The surface this binder covers belongs to tRNA_anti-like, a protein from a Flavobacteriales bacterium, of which the sequence here may be a single domain. It consists of neighbouring strands, a short helix with the loop that follows it, and the end of the chain.

The target sequence is: MKRIVILIALLALVGGGWYAWREYNRTAAPTGELEAAETIEAAALLQAYTADESAANARFNGKVLLVSGTVREVKAPENGLVDVVLETGDPLAGVVCQFAQADAPASLTAGTPVRIKGISTGLLLDVVLQRCAIVE

The binder is a nanobody, and it starts as: QVQLQESGGGLVQAGGSLRLSCAASGSNLNLNIMGWYRQAPGKLRELVAAIFKDGEAIYADSVKGRFTISRDNAKNTVYLQMNSLKAEDTAVYYCNANRITKGDIDSYWGQGTQVTVSS

Modelled complex:
């Protein structure tokens, strides 16, 4: 009786630990491995938000986008994040692609064509994508 | 490491066509992005077109509808079909290729080929 209860408790701990580890790993998938809901050029993405912000919020916010464009600027790291700004044709607004510093390309320069996956959060001054990854 | 060999430049009459080619040779020819830039005298070098391995392309607004970029991944070669050429397309055209590695991008450039469009 006592031996059987101890065995059941150990199995529960192993099972619970394995389930927690599996659940953690399932929710931590890198953005580069996620399927994009849409592929869109950076200029078109900005234009969609500026033309009708409510419709663009419904279409894009919270979704993984594959955004293509050319680099306008790579900002210095701040708070463990690196912002890569894509050209949109509007000098006052861009698509800001926010990378964790460990995931940011070290030698990316202005003028480089890129494709970036990220999760759109909407338009403030710029369209902001979070959890970005360079797509090969 | 990677050498880019350009061909197809020359003199052409306005409204005419040219096809540029750029073949990559060397080691580690997994080139994620290939493309063309141009530089006219007294101007900054600008992107003309770029193409990814899956065939997605980016074009400068000034060339959309007139130029078509394509690539042959088996030959590691990129092509630029330039139609309806204008005097303002006169420039040195440079082939560019980028290899994406973890945390970095390696960039390679050709020597350039002159395109001259006569009016």
């Amino acid at each position: 009786m006592k031996r059987i209860v101890i065995l059941i408790a150990l199995l529960a701990l192993v099972g619970g630990g394995w389930y927690a580890w599996r659940e953690y790993n399932r929710t931590a998938a890198p953005t580069g491995e996620l399927e994009a809901a849409e592929t869109i050029e950076a200029a078109a993405l900005l234009q969609a938000y500026t033309a009708d912000e409510s419709a663009a919020n419904a279409r894009f916010n919270g979704k993984v986008l594959l955004v293509s464009g050319t680099v306008r600027e790579v900002k210095a790291p701040e708070n463990g994040l690196v912002d890569v700004v894509l050209e949109t044709g509007d000098p006052l607004a861009g698509v800001v692609c926010q990378f964790a510093q460990a995931d940011a390309p070290a030698s990316l320069t202005a003028g480089t064509p890129v494709r970036i996956k990220g999760i759109s959060t909407g338009l403030l001054l710029d369209v902001v994508l979070q959890r970005c990854a360079i797509v090969e | 490491q990677v050498q880019l060999q350009e061909s197809g430049g020359g003199l052409v009459q306005a409204g005419g066509s040219l096809r540029l080619s750029c073949a990559a040779s060397g080691s580690n020819l997994n080139l994620n992005i290939m493309g063309w830039y141009r530089q006219a005298p007294g101007k900054l070098r600008e992107l003309v077109a770029a193409i990814f391995k899956d065939g997605e392309a980016i074009y400068a607004d000034s060339v959309k509808g007139r130029f078509t970029i394509s690539r042959d991944n088996a030959k590691n070669t990129v092509y630029l079909q330039m139609n309806s050429l204008k005097a303002e397309d006169t420039a040195v055209y440079y082939c560019n290729a980028n290899r994406i590695t973890k945390g970095d991008i390696d960039s390679y450039w050709g020597q350039g080929t002159q395109v001259t469009v006569s009016s």

Nothing here is measured in a laboratory: every structure and every outcome is computed. Numbering runs sequentially along each chain, without an antibody scheme, and all replacements are in the binder. The starting design, which the prediction cannot place reliably on the target, is the first running best.

Round 1 changes isoleucine 33 to valine in CDR1, phenylalanine 52 to valine and aspartate 54 to isoleucine in CDR2, and isoleucine 105 to leucine in CDR3. The variant ranks lower. It loses an aromatic ring and a charge, but with neither design reliably placed, contacts cannot explain the result.

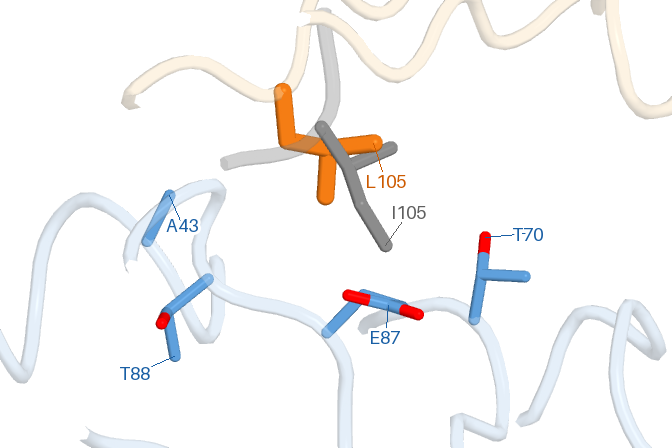
Isoleucine 105 to leucine near the target's Thr70, Glu87 and Thr88, with the old binder laid onto the new pose; in the close-ups, old side chains are gray, new ones orange and target residues blue. Throughout, dashed lines are the polar contacts of just the one model drawn; a bond that most other predictions lack is treated as absent in the text.

Round 2, aspartate 54 to glutamate with isoleucine 58 to glutamate, is predicted to weaken binding. CDR2 becomes more acidic, and its position on the target stays uncertain.

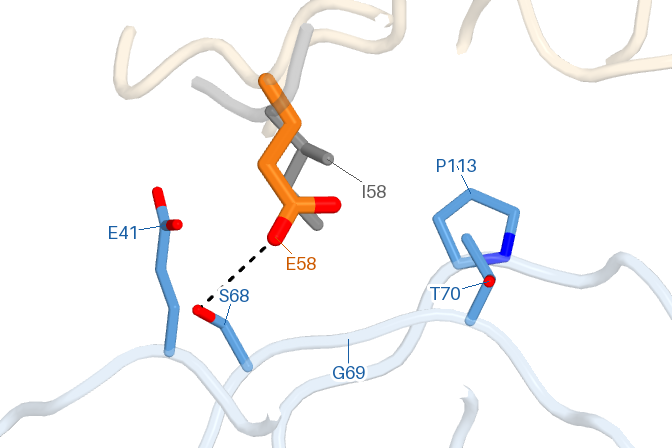
Isoleucine 58 to glutamate, with the target's Glu41, Ser68, Thr70 and Pro113.

In round 3, phenylalanine 52 to serine and glycine 103 to threonine are expected to reduce affinity. CDR2 loses a ring and CDR3 a flexible residue, again without a dependable pose.

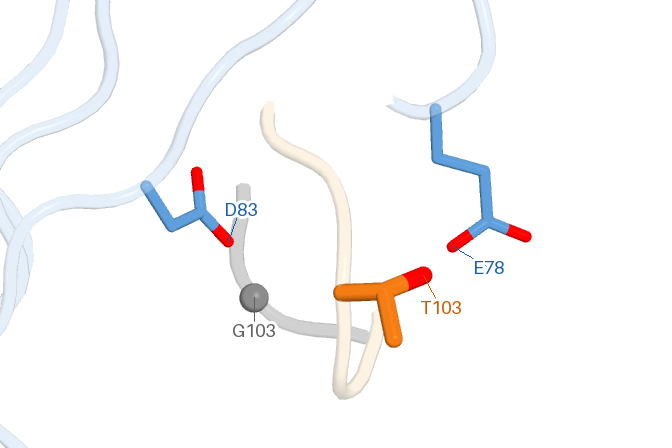
Glycine 103 to threonine near the target's Glu78 and Asp83, with the old binder laid onto the new pose.

Round 4 combines alanine 50 to asparagine, aspartate 54 to glutamate, aspartate 104 to histidine and isoleucine 105 to leucine, and ranks lower. No trustworthy interface emerges to show why.

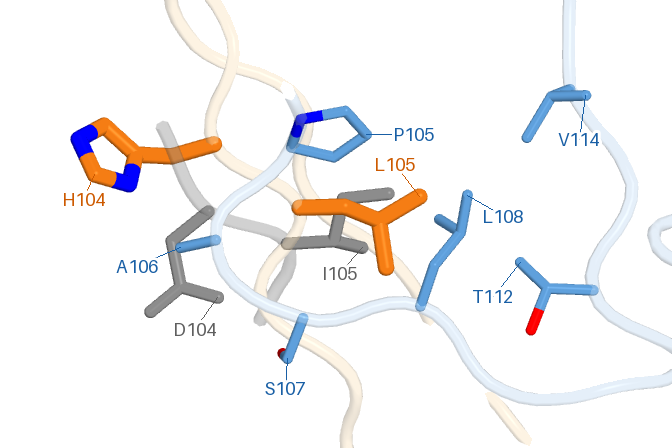
Isoleucine 105 to leucine and aspartate 104 to histidine, with the target's Pro105 to Leu108.

Round 5 brings isoleucine 33 to leucine, alanine 50 to phenylalanine, glutamate 56 to threonine and glycine 103 to phenylalanine. Predicted binding weakens. The added rings yield no settled pose, and the starting design remains the running best.

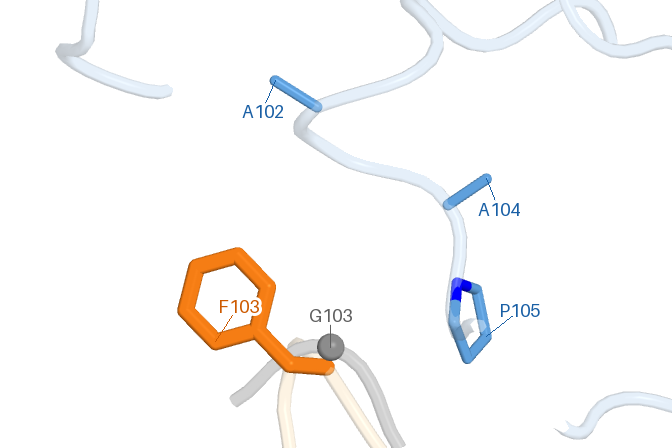
Glycine 103 to phenylalanine, with the target's Ala102, Ala104 and Pro105.

Round 6, glutamate 56 to aspartate with aspartate 104 to alanine, is predicted to strengthen binding. A credible pose now appears. In CDR2, Asp56 lies against the target's Arg115 and forms a salt bridge with it, as does the binder's Asp54. In CDR3, Ala104 only grazes the target's Ser107. Paired carboxylates suit an arginine well, though neither replacement can be credited alone. Both are carried forward.

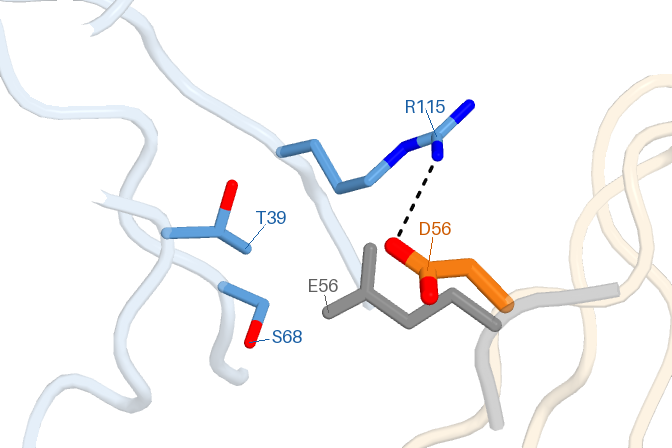
Glutamate 56 to aspartate, with the target's Thr39, Ser68 and Arg115.

In round 7, alanine 50 to phenylalanine and aspartate 54 to glutamine rank far lower. The binder's Ala50 had rested on the target's Pro113, and Asp54 had paired with the target's Arg115; now the pose dissolves. A ring may not fit where a methyl group did, and glutamine lacks the charge for a salt bridge.

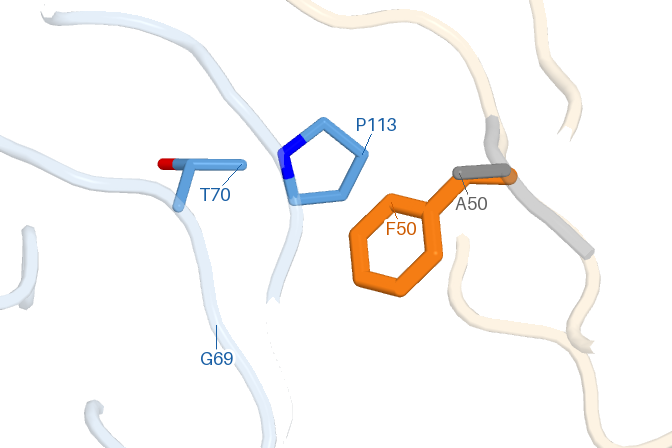
Alanine 50 to phenylalanine, with the target's Gly69, Thr70 and Pro113.

Round 8 pairs alanine 50 to phenylalanine with isoleucine 100 to lysine, and is expected to reduce affinity sharply. Reliable placement is lost again, along with the contacts of the binder's Ile100 with the target's Ile134 and Glu136. Phe50 is common to this round and the last, which suggests crowding, but it is never tested alone.

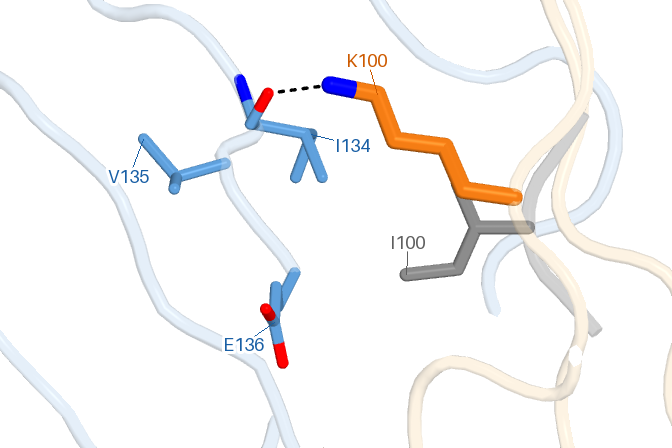
Isoleucine 100 to lysine, with the target's Ile134, Val135 and Glu136.

Round 9 changes isoleucine 33 to proline and phenylalanine 52 to tryptophan, and predicted binding strengthens greatly. Pro33 keeps the contact that isoleucine made with the target's Pro113. Where Phe52 covered the target's Val114 and Arg115, Trp52 also reaches Pro113. The broad indole plausibly fits this stretch of strand better, and proline may stiffen CDR1. Although the binder's Ile58 leaves the target's Ser68, this variant becomes the running best.

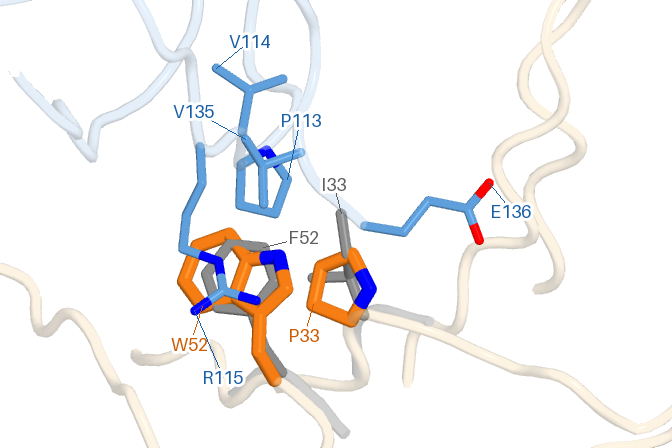
Phenylalanine 52 to tryptophan and isoleucine 33 to proline, with the target's Pro113, Val114 and Arg115.

Round 10, isoleucine 105 to valine alone, is expected to enhance affinity. Isoleucine touched the target's Pro105 and Leu108, with a backbone hydrogen bond to Ser107. Valine sits against Ser107 and Leu108 and bonds to Ala106, backbone to backbone. Elsewhere, the binder's Lys102 gains a salt bridge with the target's Asp103, while its Ile100 leaves the target's Glu136. The smaller side chain may let CDR3 settle more closely against the loop, and it is kept.

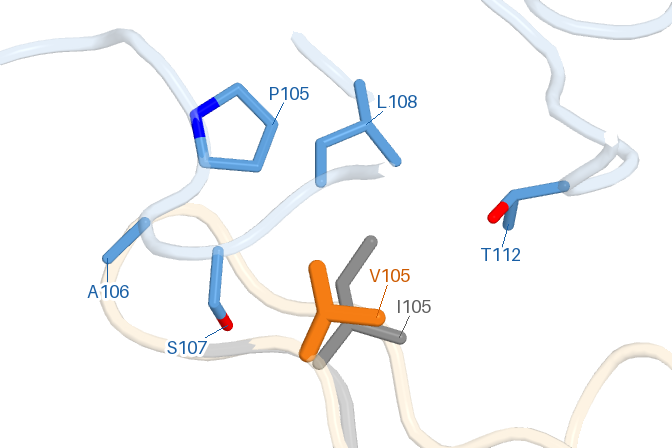
Isoleucine 105 to valine, with the target's Pro105 to Leu108 and Thr112.

Round 11, glycine 103 to serine, leaves predicted binding essentially unchanged. Glycine brushed the target's Ala106, and serine forms a main-chain hydrogen bond with it. The new bond brings no evident gain, so the running best stands.

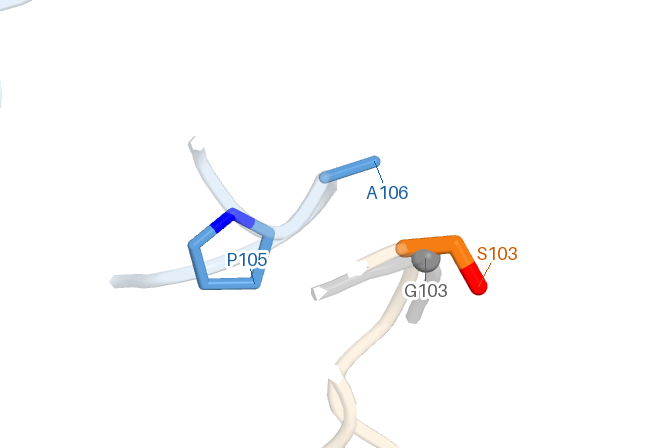
Glycine 103 to serine, with the target's Pro105 and Ala106.

Round 12 tries asparagine 98 to lysine together with glycine 103 to serine, and ranks about level. In CDR3, Asn98 skimmed the target's Thr112 and Pro113, whereas Lys98 leans on Thr112; Ser103 only brushes the target's Ala106. The binder's Ile58 gains the target's Pro113, but its Val105 loses the bond to Ala106. These shifts may cancel, and the pair is set aside.

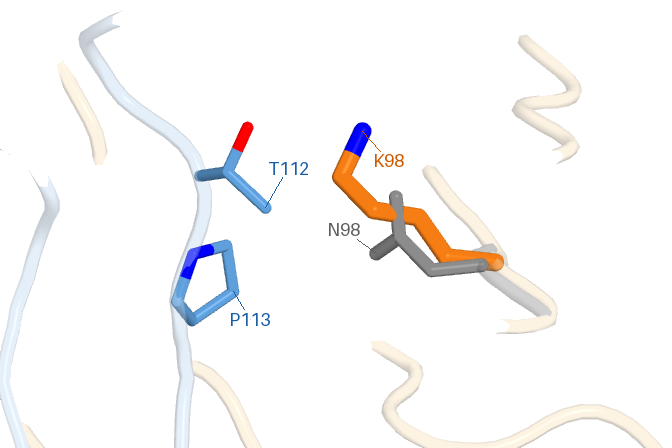
Asparagine 98 to lysine, with the target's Thr112 and Pro113.

Round 13 makes the replacements asparagine 32 to tyrosine, aspartate 56 to glutamate, isoleucine 100 to alanine and lysine 102 to leucine. Expected affinity falls steeply. In CDR1, Tyr32 loses the hydrogen bond that asparagine made to the backbone of the target's Glu136. Ala100 gives up firm contact with the target's Ile134, and Leu102 touches the target's Asp103 but cannot form lysine's salt bridge. Glu56 still pairs with the target's Arg115 and adds a hydrogen bond to Ser68. The losses, which include the binder's Pro33 leaving the target's Pro113, apparently outweigh the gains.

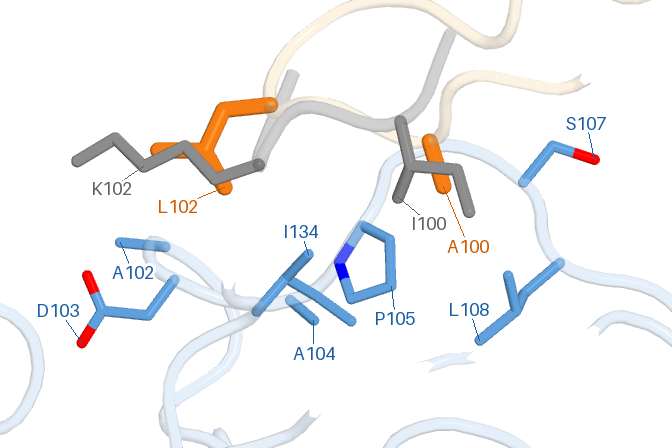
Lysine 102 to leucine and isoleucine 100 to alanine, with the target's Asp103, Pro105, Leu108 and Ile134.

Round 14 joins leucine 31 to phenylalanine, asparagine 98 to lysine, glycine 103 to serine and alanine 104 to aspartate. It ranks higher. The binder's Lys98 lies on the target's Thr112 and Pro113, and Ser103 makes only light contact. Asp104, the starting residue restored, forms a hydrogen bond with the target's Ser107, which alanine's side chain cannot do. Phe31 in CDR1, like leucine, has no lasting contact. Since Lys98 and Ser103 made no difference together earlier, Asp104 is a plausible contributor, though an indirect effect of Phe31 is possible. All four are carried forward.

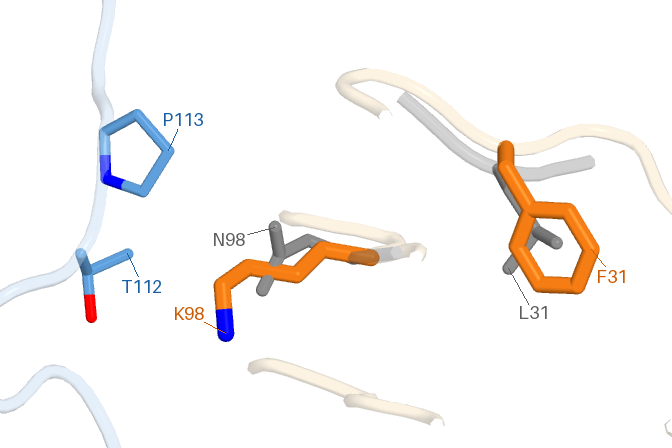
Asparagine 98 to lysine and leucine 31 to phenylalanine, with the target's Thr112 and Pro113.

In round 15, tryptophan 52 to phenylalanine with aspartate 104 to serine is predicted to weaken binding severely. Ser104 loses the hydrogen bond to the target's Ser107. Phe52 touches the same target residues as tryptophan, Pro113 to Arg115, but offers less surface, and the binder's Ile58 and Lys98 both slip off Pro113. New contacts elsewhere do not compensate, and either replacement could be responsible.

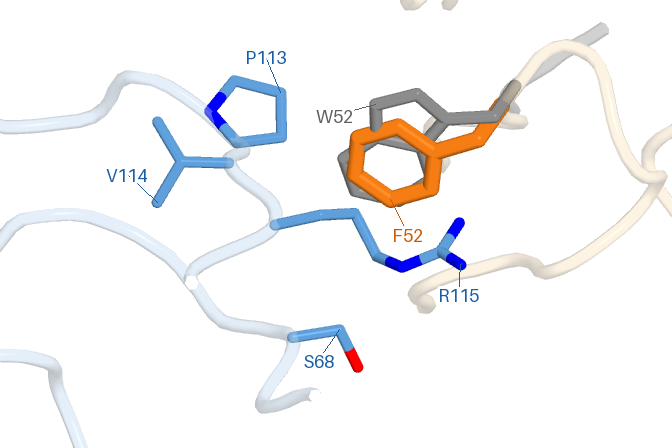
Tryptophan 52 to phenylalanine, with the target's Ser68, Pro113, Val114 and Arg115.

Round 16, lysine 102 to phenylalanine, ranks lower. In the running best, this lysine only skirts the target's Ala102 to Pro105 and Glu136; phenylalanine makes a backbone hydrogen bond to Glu136. The contacts do not explain the drop, though a positive charge may suit the acidic surroundings.

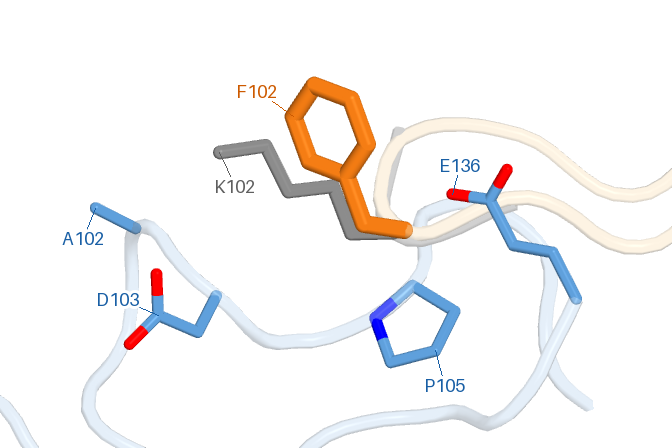
Lysine 102 to phenylalanine, with the target's Ala102, Asp103, Pro105 and Glu136.

With round 17, tryptophan 52 to asparagine, expected affinity drops drastically. A small polar amide presumably cannot cover the target's Pro113, Val114 and Arg115 as the indole did, and this single replacement leaves the binder without a reliable pose.

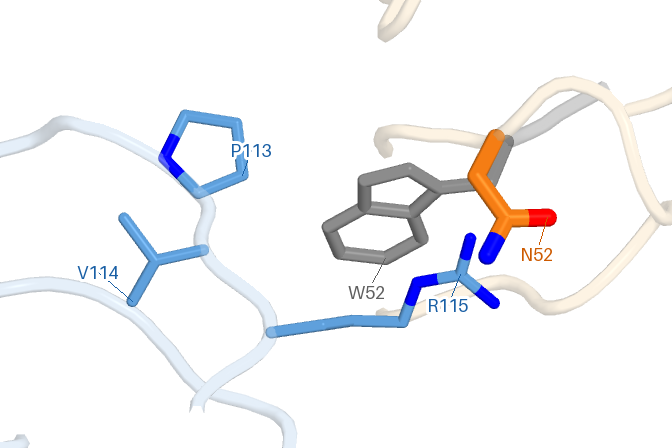
Tryptophan 52 to asparagine near the target's Pro113, Val114 and Arg115, with the variant laid onto the earlier design's pose.

Round 18, aspartate 54 to threonine, ranks far lower. The salt bridge with the target's Arg115 gives way to a glancing contact. The binder's Asp56 is evidently not enough alone, and a shorter reach or the missing charge at position 54 is the likely cost.

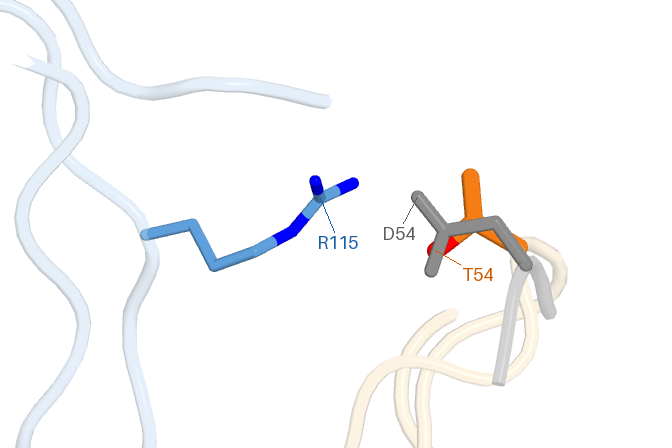
Aspartate 54 to threonine, with the target's Arg115.

The best design overall comes from round 14. It ranks far above the start, has a confidently predicted interface, and carries the new residues Phe31, Pro33, Trp52, Asp56, Lys98, Ser103 and Val105.

Its sequence is: QVQLQESGGGLVQAGGSLRLSCAASGSNLNFNPMGWYRQAPGKLRELVAAIWKDGDAIYADSVKGRFTISRDNAKNTVYLQMNSLKAEDTAVYYCNAKRITKSDVDSYWGQGTQVTVSS

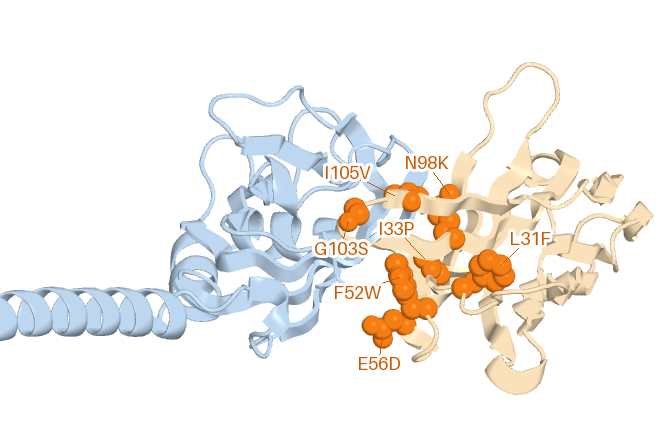
The final complex, with the target pale blue, the binder pale orange and side chains that differ from the start as orange spheres.

The predictions favor a binder centred on the target's strand from Pro113 to Arg115. Tryptophan at binder position 52 covers that stretch, aspartates at 54 and 56 pair with Arg115, and the binder's Pro33, Ala50, Ile58 and Lys98 surround Pro113. Along the target's Pro105 to Leu108 loop, they favor a compact valine at binder position 105 and, less certainly, a hydrogen-bonding aspartate at 104. The framework adds contacts that no round tests: Tyr37, Leu47 and Lys64 meet the target's Gly111, Thr70 and Glu41, respectively.

The predictions argue against shrinking the binder's Trp52, removing the charge of its Asp54, or replacing its Lys102 with a hydrophobic residue. Bulk at binder position 50 and the loss of Ile100 also look unfavorable, although that evidence comes only from combined replacements.